# Fitting a nanobody to a cupin domain

The surface this nanobody covers is a patch of strands and neighbouring loops on a cupin domain-containing protein from Bacteroidota. Isoleucine, valine and proline side chains offer nonpolar contact there, with a lysine and acidic residues alongside.

Target sequence, possibly one domain of the protein: MRNLILTIGLFTTLMSGTAYAQQSGVTRTDLQRHTIEAAGYETIQARIDLEPGTSVGMHSHPGEEVIYVLEGIFEYQLEGEDPVILKAGEVLFVPAGKNHSAKNIGAVKASELATYIVRKDKPLLLFKK

Starting nanobody: QVQLVESGGGSVQAGGSLRLSCAASGVTSSIDLMGWFRQAPGKQREFVAAIFWREGNTYYADSVKGRFTITRDNAKNTMYLQMDSLKPEDTAVYYCNANIKDSWGQVEQYWGQGTQVTVSS

This is the structural model for those sequences.
Amino acid sequence: MRNLILTIGLFTTLMSGTAYAQQSGVTRTDLQRHTIEAAGYETIQARIDLEPGTSVGMHSHPGEEVIYVLEGIFEYQLEGEDPVILKAGEVLFVPAGKNHSAKNIGAVKASELATYIVRKDKPLLLFKK
Amino acid sequence: QVQLVESGGGSVQAGGSLRLSCAASGVTSSIDLMGWFRQAPGKQREFVAAIFWREGNTYYADSVKGRFTITRDNAKNTMYLQMDSLKPEDTAVYYCNANIKDSWGQVEQYWGQGTQVTVSS
């Protein structure tokens, strides 16, 4: 698949099935990105905003993710673990490579600050098919 | 030290009602939120309902909206789940969950032992 992932709109996604990737109602705002002393790694910060009832599907990162909930209420599911409900001011640690999902279970926009410590040479998001 | 104890589970026919309680003891600081999860055999534990302890805001899974009502009694550190119009699909062990600050100000999560709810056709 030279076109990747479709994205049929650039390539639109799609194909149909599929792909992808971007969920309606989810907005990622990149805040900062820096190389760190651990060779081959970088730190990335982003704000993730979910409209009510929307989710980010199961995915992983090539390193750790540290989450601070900025606004609203989220349900987080780490694969193979009990889910957790976190409100603004609460935090979550996601181990490197751990598949996880997030859902806004509230009636208003929910936001998290995500801080990643990840390999530079890998895609930040690896969605589970 | 912190313990969550559920009660009120049992068996009921479809269309019936049950009321679950969860009492939190050993709380030395403050409860941030409490909620109910459920787990059917062979399935992952899933969210049912939550309540922000001080503010009183409530949240429900889509599968239970309009049928279940979560409430709390702040003075007794006790949460309730009124379950009406029960369906066989509601059959599960129901777990109390709480986010509670410890004496250092850090929020920790606690689970109860669970109470069985069985809804027969």
């Amino acid at each position: 698949m030279r076109n990747l992932i479709l994205t049929i709109g650039l390539f639109t996604t799609l194909m149909s099935g599929t792909a992808y990737a971007q969920q309606s109602g989810v907005t990622r705002t990149d805040l900062q990105r820096h190389t760190i002393e651990a060779a081959g790694y970088e730190t990335i910060q982003a704000r993730i905003d979910l409209e009510p009832g929307t989710s980010v599907g199961m995915h992983s990162h090539p390193g750790e993710e540290v989450i601070y909930v900025l606004e609203g209420i989220f349900e987080y599911q780490l694969e193979g673990e009990d889910p957790v409900i976190l409100k603004a001011g609460e935090v979550l640690f996601v181990p490197a490579g751990k598949n996880h999902s997030a859902k806004n279970i509230g009636a208003v926009k929910a936001s998290e600050l995500a801080t990643y410590i990840v390999r530079k040479d890998k895609p930040l998001l690896l969605f589970k098919k | 030290q912190v313990q969550l104890v559920e009660s009120g589970g049992g068996s009921v026919q479809a269309g019936g009602s049950l009321r679950l309680s969860c009492a939190a003891s050993g709380v030395t600081s403050s409860i941030d939120l409490m909620g109910w999860f459920r787990q059917a055999p062979g399935k992952q534990r899933e969210f049912v309902a939550a309540i922000f302890w001080r503010e009183g805001n409530t949240y429900y899974a889509d599968s239970v909206k309009g049928r279940f009502t979560i409430t709390r009694d702040n003075a007794k550190n006790t949460m309730y789940l009124q379950m009406d119009s029960l369906k066989p699909e509601d059959t599960a062990v129901y777990y109390c969950n709480a986010n509670i600050k410890d004496s250092w100000g850090q929020v920790e999560q606690y689970w109860g032992q669970g109470t069985q709810v069985t809804v027969s056709s």

All structures and binding changes here come from a computational model that judges predicted interfaces, not from measurement. Residues are numbered sequentially along each chain, without an antibody numbering scheme.

At the start, the binder's Leu33, Phe37 and Phe47 gather around target Ile85, while its Asp32, Phe52 and Glu55 meet target Lys87. Both the framework and the three binding loops, CDR1 to CDR3, take part. Each mutant is made from the template, meaning the best design so far, and every swap is in the binder.

## Phe52Asp/Asn99Leu

Problem: What happens with an acid at 52 in CDR2 and a nonpolar side chain at 99 in CDR3?

Solution: Phe52Asp/Asn99Leu leaves predicted binding about the same, and the template stays. Asp52 trades the ring's contact with target Ile73 and Lys87 for a salt bridge to that lysine, while binder Glu55 loses its own. Leu99 gives up the hydrogen bonds to target Glu90 and the Ile85 backbone. Gains and losses may cancel.

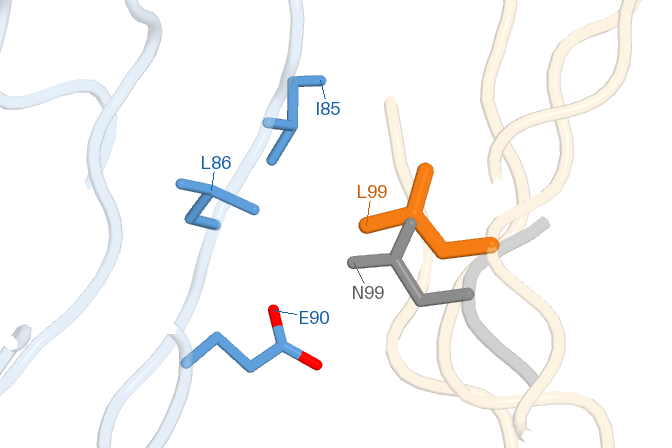
Asn99Leu near target Ile85, Leu86 and Glu90, with the old side chain gray, the new one orange and target residues blue. Dashes in these pictures mark polar contacts in a single prediction; the discussion ignores those that don't recur across predictions.

## Phe52Trp

Problem: How does a larger aromatic ring fare at 52?

Solution: Phe52Trp is predicted to weaken binding greatly. Phenylalanine rests against target Ile73 and Lys87, but with tryptophan the model cannot place the binder reliably. The double ring may be too bulky for this spot. Phe52 stays.

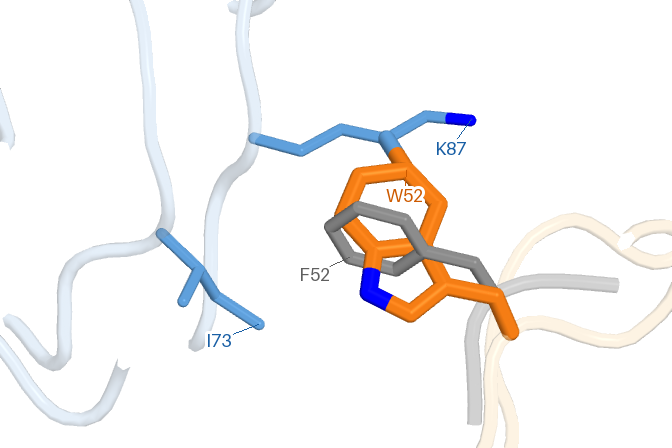
Phe52Trp beside target Ile73 and Lys87.

## Leu33Tyr

Problem: What does tyrosine do in place of the CDR1 leucine?

Solution: With Leu33Tyr the modelled interface holds about level. Either side chain lies against target Ile85. Elsewhere, binder Trp111 gains contact with target Pro83, while binder Asn99 loses its hold on target Glu90. The template is unchanged.

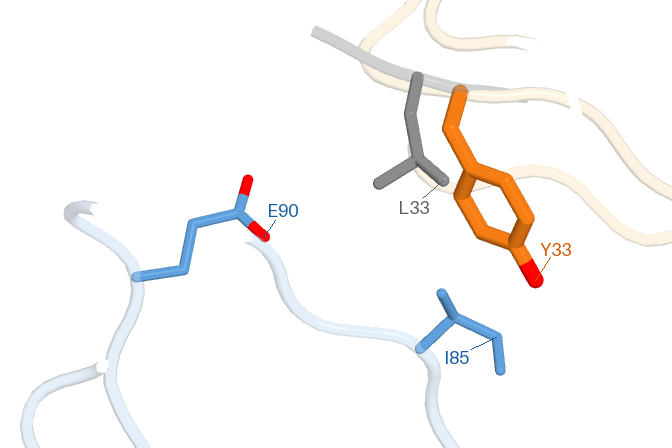
Leu33Tyr with target Ile85 and Glu90.

## Val107Phe

Problem: What follows when a small CDR3 side chain becomes aromatic?

Solution: The Val107Phe mutant is far less likely to bind, by the model. Valine sits against target Glu90, whereas the mutant has no dependable placement. A rigid ring may crowd the area around that glutamate, and the swap is dropped.

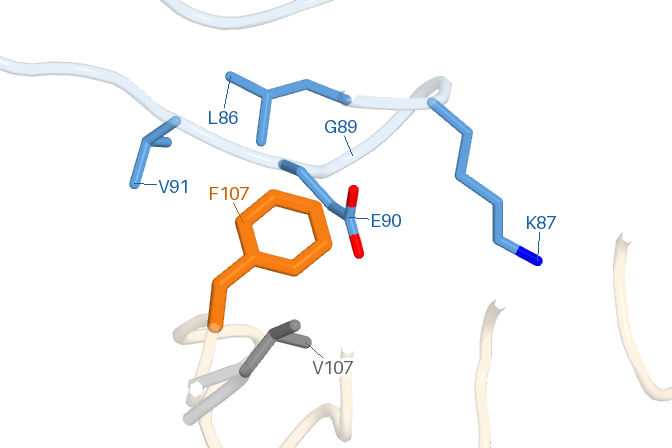
Val107Phe laid onto the template's pose, near target Leu86, Lys87, Glu90 and Val91.

## Leu33Thr

Problem: How does a shorter, more polar residue behave at 33?

Solution: The modelled interface deteriorates with Leu33Thr. Leucine touches target Ile85, and without it the binding arrangement becomes uncertain. Since tyrosine is tolerated in this same template, threonine probably offers too little reach or nonpolar surface. Leu33 remains.

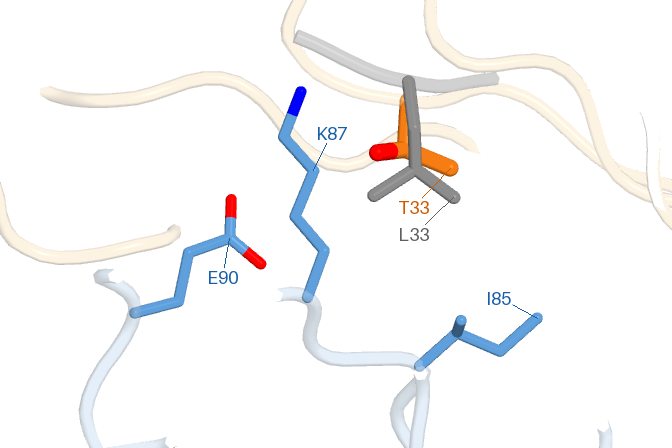
Leu33Thr near target Ile85, Lys87 and Glu90.

## Asn99Gln/Val107Ile

Problem: What comes of adding a carbon to each of two CDR3 side chains?

Solution: Asn99Gln/Val107Ile improves the modelled interface and becomes the template. Gln99 keeps the hydrogen bond to the target's Ile85 backbone and now nestles against that residue, but releases target Glu90. Ile107 only grazes target Val84, Leu86 and Glu90.

Meanwhile, binder Lys101 gains a salt bridge with target Glu90, and binder Trp111 a hydrogen bond to target Asp82. Giving the glutamate a charged partner may be the benefit, though neither swap can be credited alone.

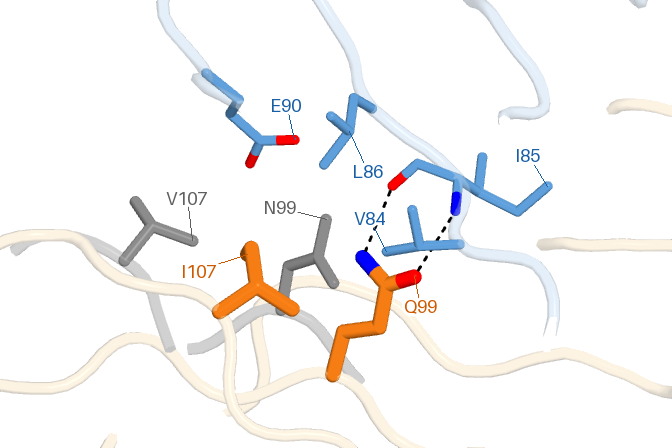
Asn99Gln/Val107Ile with target Val84, Ile85, Leu86 and Glu90.

## Asp32His/Phe52Trp

Problem: What do histidine in CDR1 and tryptophan in CDR2 do together?

Solution: Asp32His/Phe52Trp sharply weakens predicted binding. In the template, Asp32 forms a salt bridge with target Lys87, and Phe52 leans on the same lysine. With both replaced, no trustworthy pose emerges. Tryptophan has a similar effect alone, so histidine's share is unclear. Neither is kept.

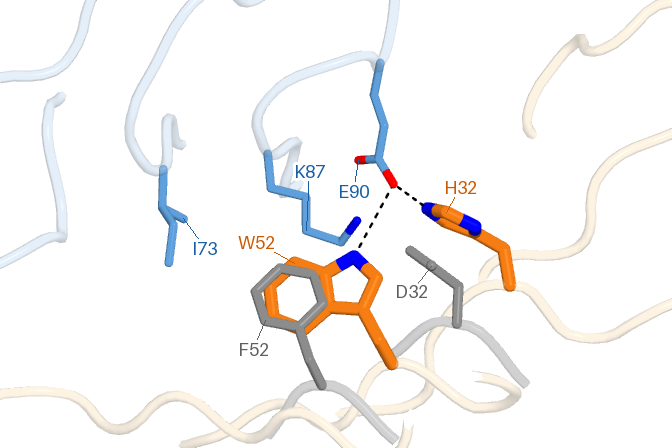
Asp32His/Phe52Trp around target Ile73, Lys87 and Glu90.

## Gln99Val

Problem: How does a short, branched hydrocarbon compare with the amide at 99?

Solution: Gln99Val makes binding much less likely, by the model, and Gln99 stays. The binder's position is no longer well defined. Valine's side chain cannot replace glutamine's hydrogen bond to the target's Ile85 backbone. That may be only part of the cause, since the earlier Leu99 double mutant loses the bond without a net cost.

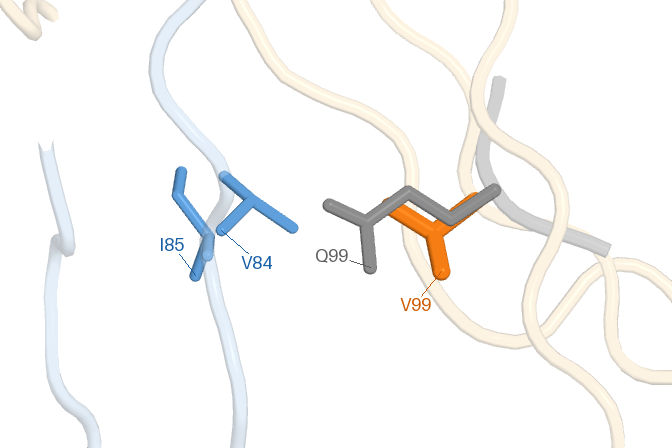
Gln99Val beside target Val84 and Ile85.

## Phe52Leu

Problem: What is the effect of exchanging the ring at 52 for leucine?

Solution: Phe52Leu is predicted to strengthen binding greatly, and it joins the template. Leucine still lies against target Lys87, but contact with target Ile73 goes, as does binder Glu55's salt bridge to the lysine. These losses do not explain the gain. Perhaps a smaller nonpolar group fits the lysine's hydrocarbon stem more comfortably.

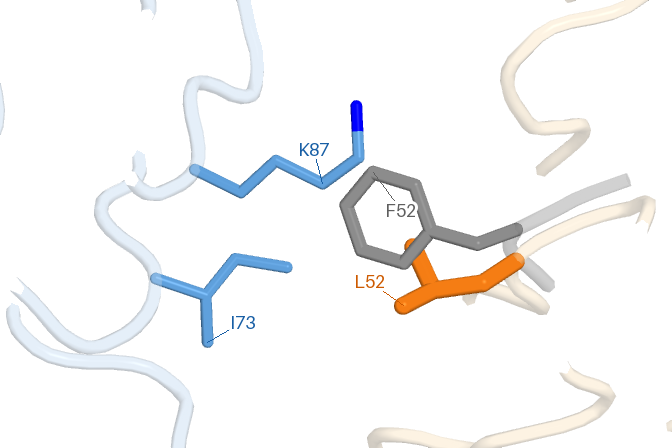
Phe52Leu with target Ile73 and Lys87.

## Gln99Trp

Problem: How does position 99 respond to a large aromatic residue?

Solution: Under Gln99Trp, the modelled interface deteriorates severely. Glutamine's contact and backbone hydrogen bond with target Ile85 give way to an unresolved pose. Tryptophan can donate a hydrogen bond too, but probably has the wrong size and shape to approach this strand. The template keeps Gln99.

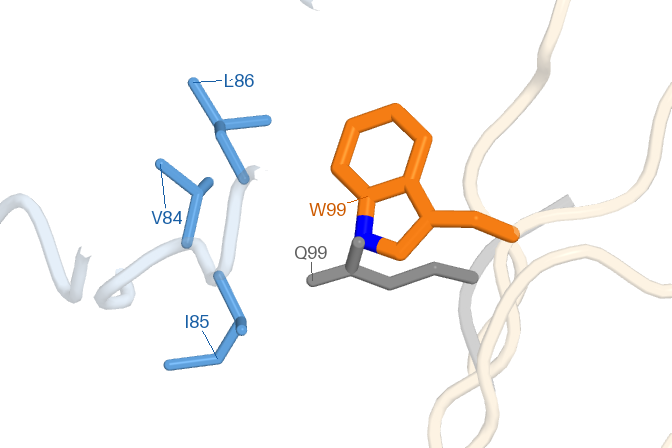
Gln99Trp next to target Val84, Ile85 and Leu86.

## Lys101Arg

Problem: Does it matter which positive residue occupies 101 in CDR3?

Solution: Lys101Arg is expected to weaken binding, so lysine stays. Arginine retains the salt bridge to target Glu90 and, like lysine, sits near the positive charge of target Lys87. It loses lysine's snug contact with the glutamate, suggesting that shape counts as well as charge.

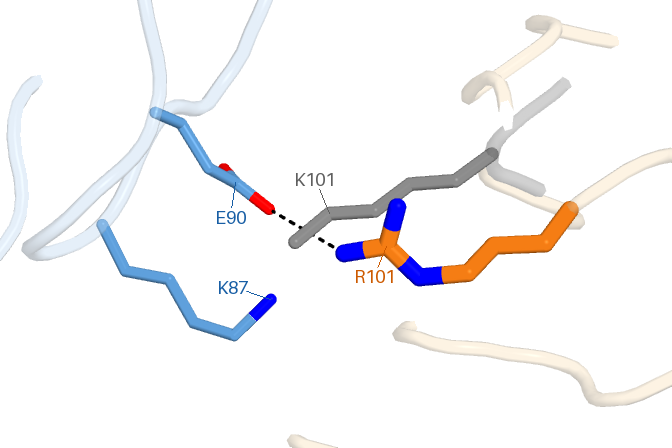
Lys101Arg near target Lys87 and Glu90.

## Leu33Tyr in the current template

Problem: What does tyrosine at 33 do now that Leu52, Gln99 and Ile107 are present?

Solution: This time Leu33Tyr leaves the nanobody far less likely to bind, by the model, and is set aside. Tyrosine meets target Ile85 just as leucine does, so the contacts offer no explanation. A swap that is neutral in one template can be costly in another.

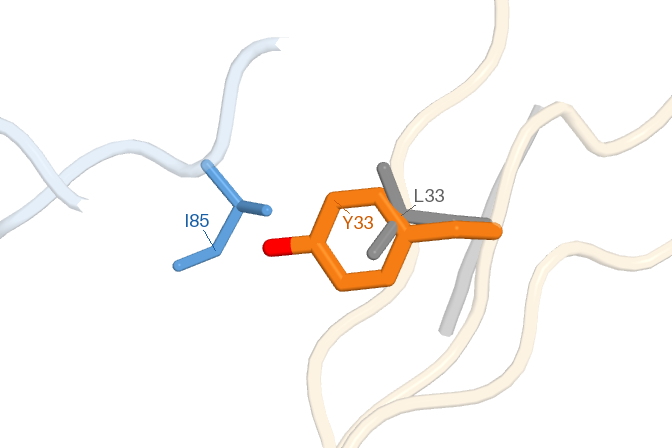
Leu33Tyr beside target Ile85.

## Lys101Thr/Ile107Phe

Problem: What results from threonine at 101 combined with phenylalanine at 107?

Solution: Predicted binding falls steeply with Lys101Thr/Ile107Phe. Thr101 loses the salt bridge to target Glu90 and finds no lasting partner, while Phe107 merely brushes target Leu86. Binder Asp32 also loses its bridge to target Lys87, and binder Gln109 its contact with target Val84. The missing charge pairs are a plausible cause, but either swap could be responsible. The template stands.

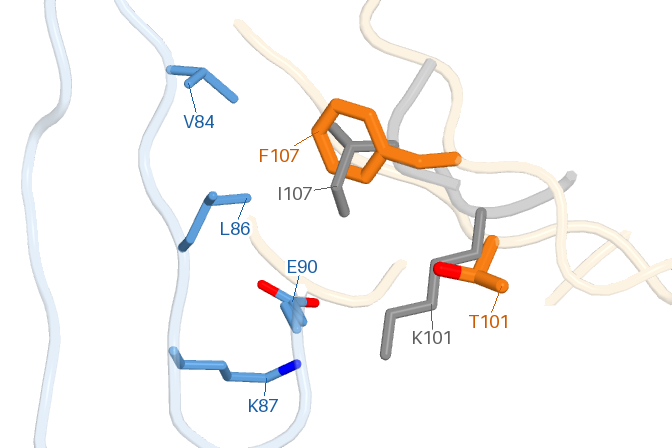
Lys101Thr/Ile107Phe with target Val84, Leu86, Lys87 and Glu90.

## Asp32His

Problem: What does histidine at 32 do on its own?

Solution: Asp32His causes a large deterioration in the modelled interface. Histidine touches target Lys87 and Glu90 and hydrogen bonds to the latter, removing a close approach between two acids. However, the salt bridge to target Lys87 disappears, and it appears to be worth more than these gains. Asp32 is retained.

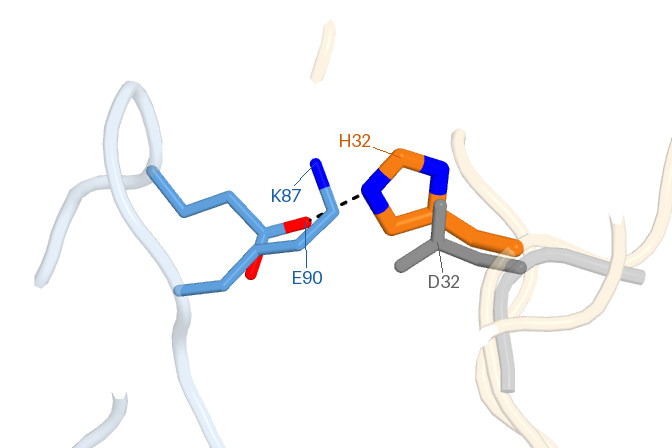
Asp32His near target Lys87 and Glu90.

## Leu52Ile/Tyr59Trp

Problem: How does CDR2 fare with different branching at 52 and a larger ring at 59?

Solution: By the model, Leu52Ile/Tyr59Trp is much less likely to bind. Ile52 maintains contact with target Lys87. Trp59 still meets target Ile73 but loses tyrosine's contact with Gly106 in a target loop. Either change of shape could spoil the fit, and neither is carried forward.

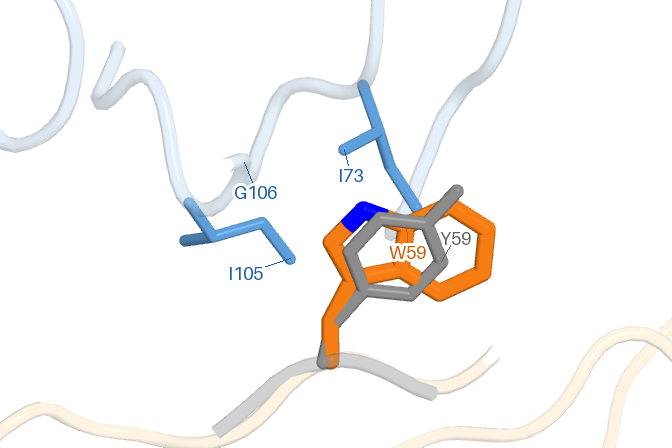
Tyr59Trp among target Ile73, Ile105 and Gly106.

## Leu52Glu/Lys101Arg

Problem: What happens when glutamate at 52 accompanies arginine at 101?

Solution: Leu52Glu/Lys101Arg is predicted to weaken binding and is not adopted. Glu52 lies against target Lys87 without forming a salt bridge. Arg101 keeps both the bridge and close contact with target Glu90, while binder Tyr59 loses target Gly106. Arginine is unfavorable alone, so the decline cannot be pinned on glutamate.

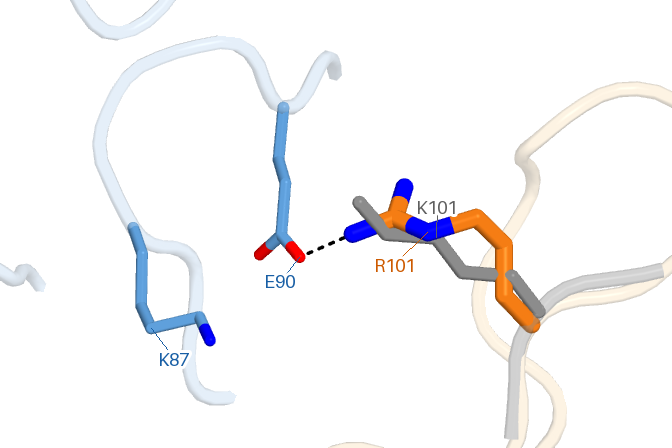
Lys101Arg with target Lys87 and Glu90.

## Gln109Lys

Problem: What does a positive charge do at 109 in CDR3?

Solution: Gln109Lys makes little difference to the modelled interface, and Gln109 stays. Contact with target Val84 persists, and the hydrogen bond shifts from the backbone of target Pro83 to that of Asp82. No salt bridge forms, so lysine seems to do much the same job as glutamine.

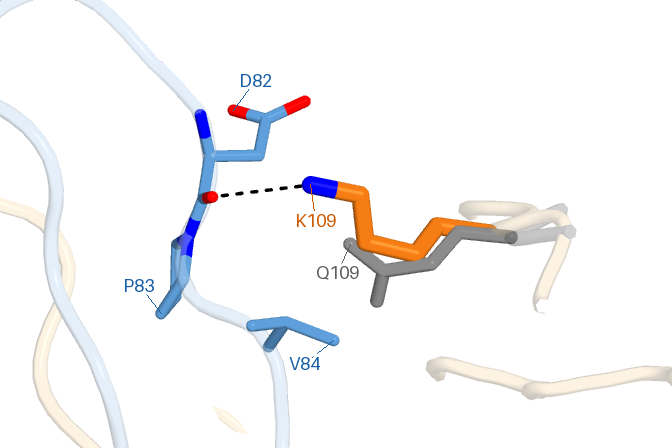
Gln109Lys beside target Asp82, Pro83 and Val84.

## Phe52Leu/Asn99Gln/Val107Ile

The best design overall carries Phe52Leu/Asn99Gln/Val107Ile. By the model, it is far more likely to bind than the starting nanobody, although confidence in its predicted interface is moderate.

Final sequence: QVQLVESGGGSVQAGGSLRLSCAASGVTSSIDLMGWFRQAPGKQREFVAAILWREGNTYYADSVKGRFTITRDNAKNTMYLQMDSLKPEDTAVYYCNAQIKDSWGQIEQYWGQGTQVTVSS

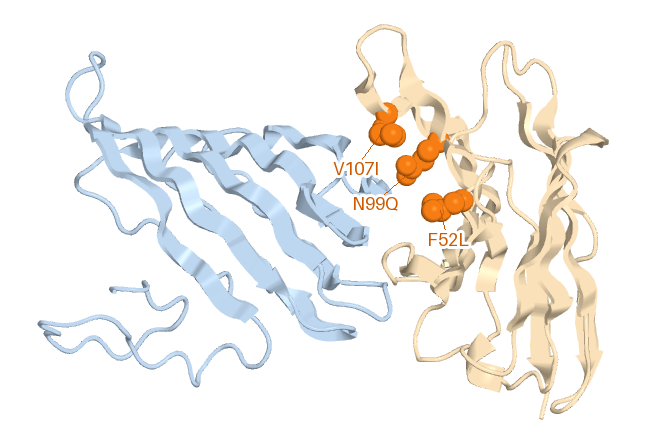
The whole final complex, with the target pale blue, the binder pale orange and the side chains changed by Phe52Leu/Asn99Gln/Val107Ile as orange spheres.

## What this target wants from a binder

The predictions favor nonpolar cover for target Ile85, supplied by binder Leu33, Phe37 and Phe47, with glutamine at 99 reaching its backbone. Beside this core they favor complementary charges: binder Asp32 with target Lys87, and binder Lys101 with target Glu90. The clearest single gain comes from leucine at 52, a medium-sized nonpolar side chain against the target's lysine.

At the margins, binder Tyr59 covers target Ile73 and Gly106, and binder Trp111 meets target Asp82. Position 109 accepts glutamine or lysine, and isoleucine at 107 is supported only together with Gln99.

The predictions argue against tryptophan at 52 or 99, phenylalanine at 107, valine at 99, and threonine or, in the later template, tyrosine at 33. They also discourage disturbing the charge pairs, whether with histidine at 32 or with a swap as mild as arginine at 101.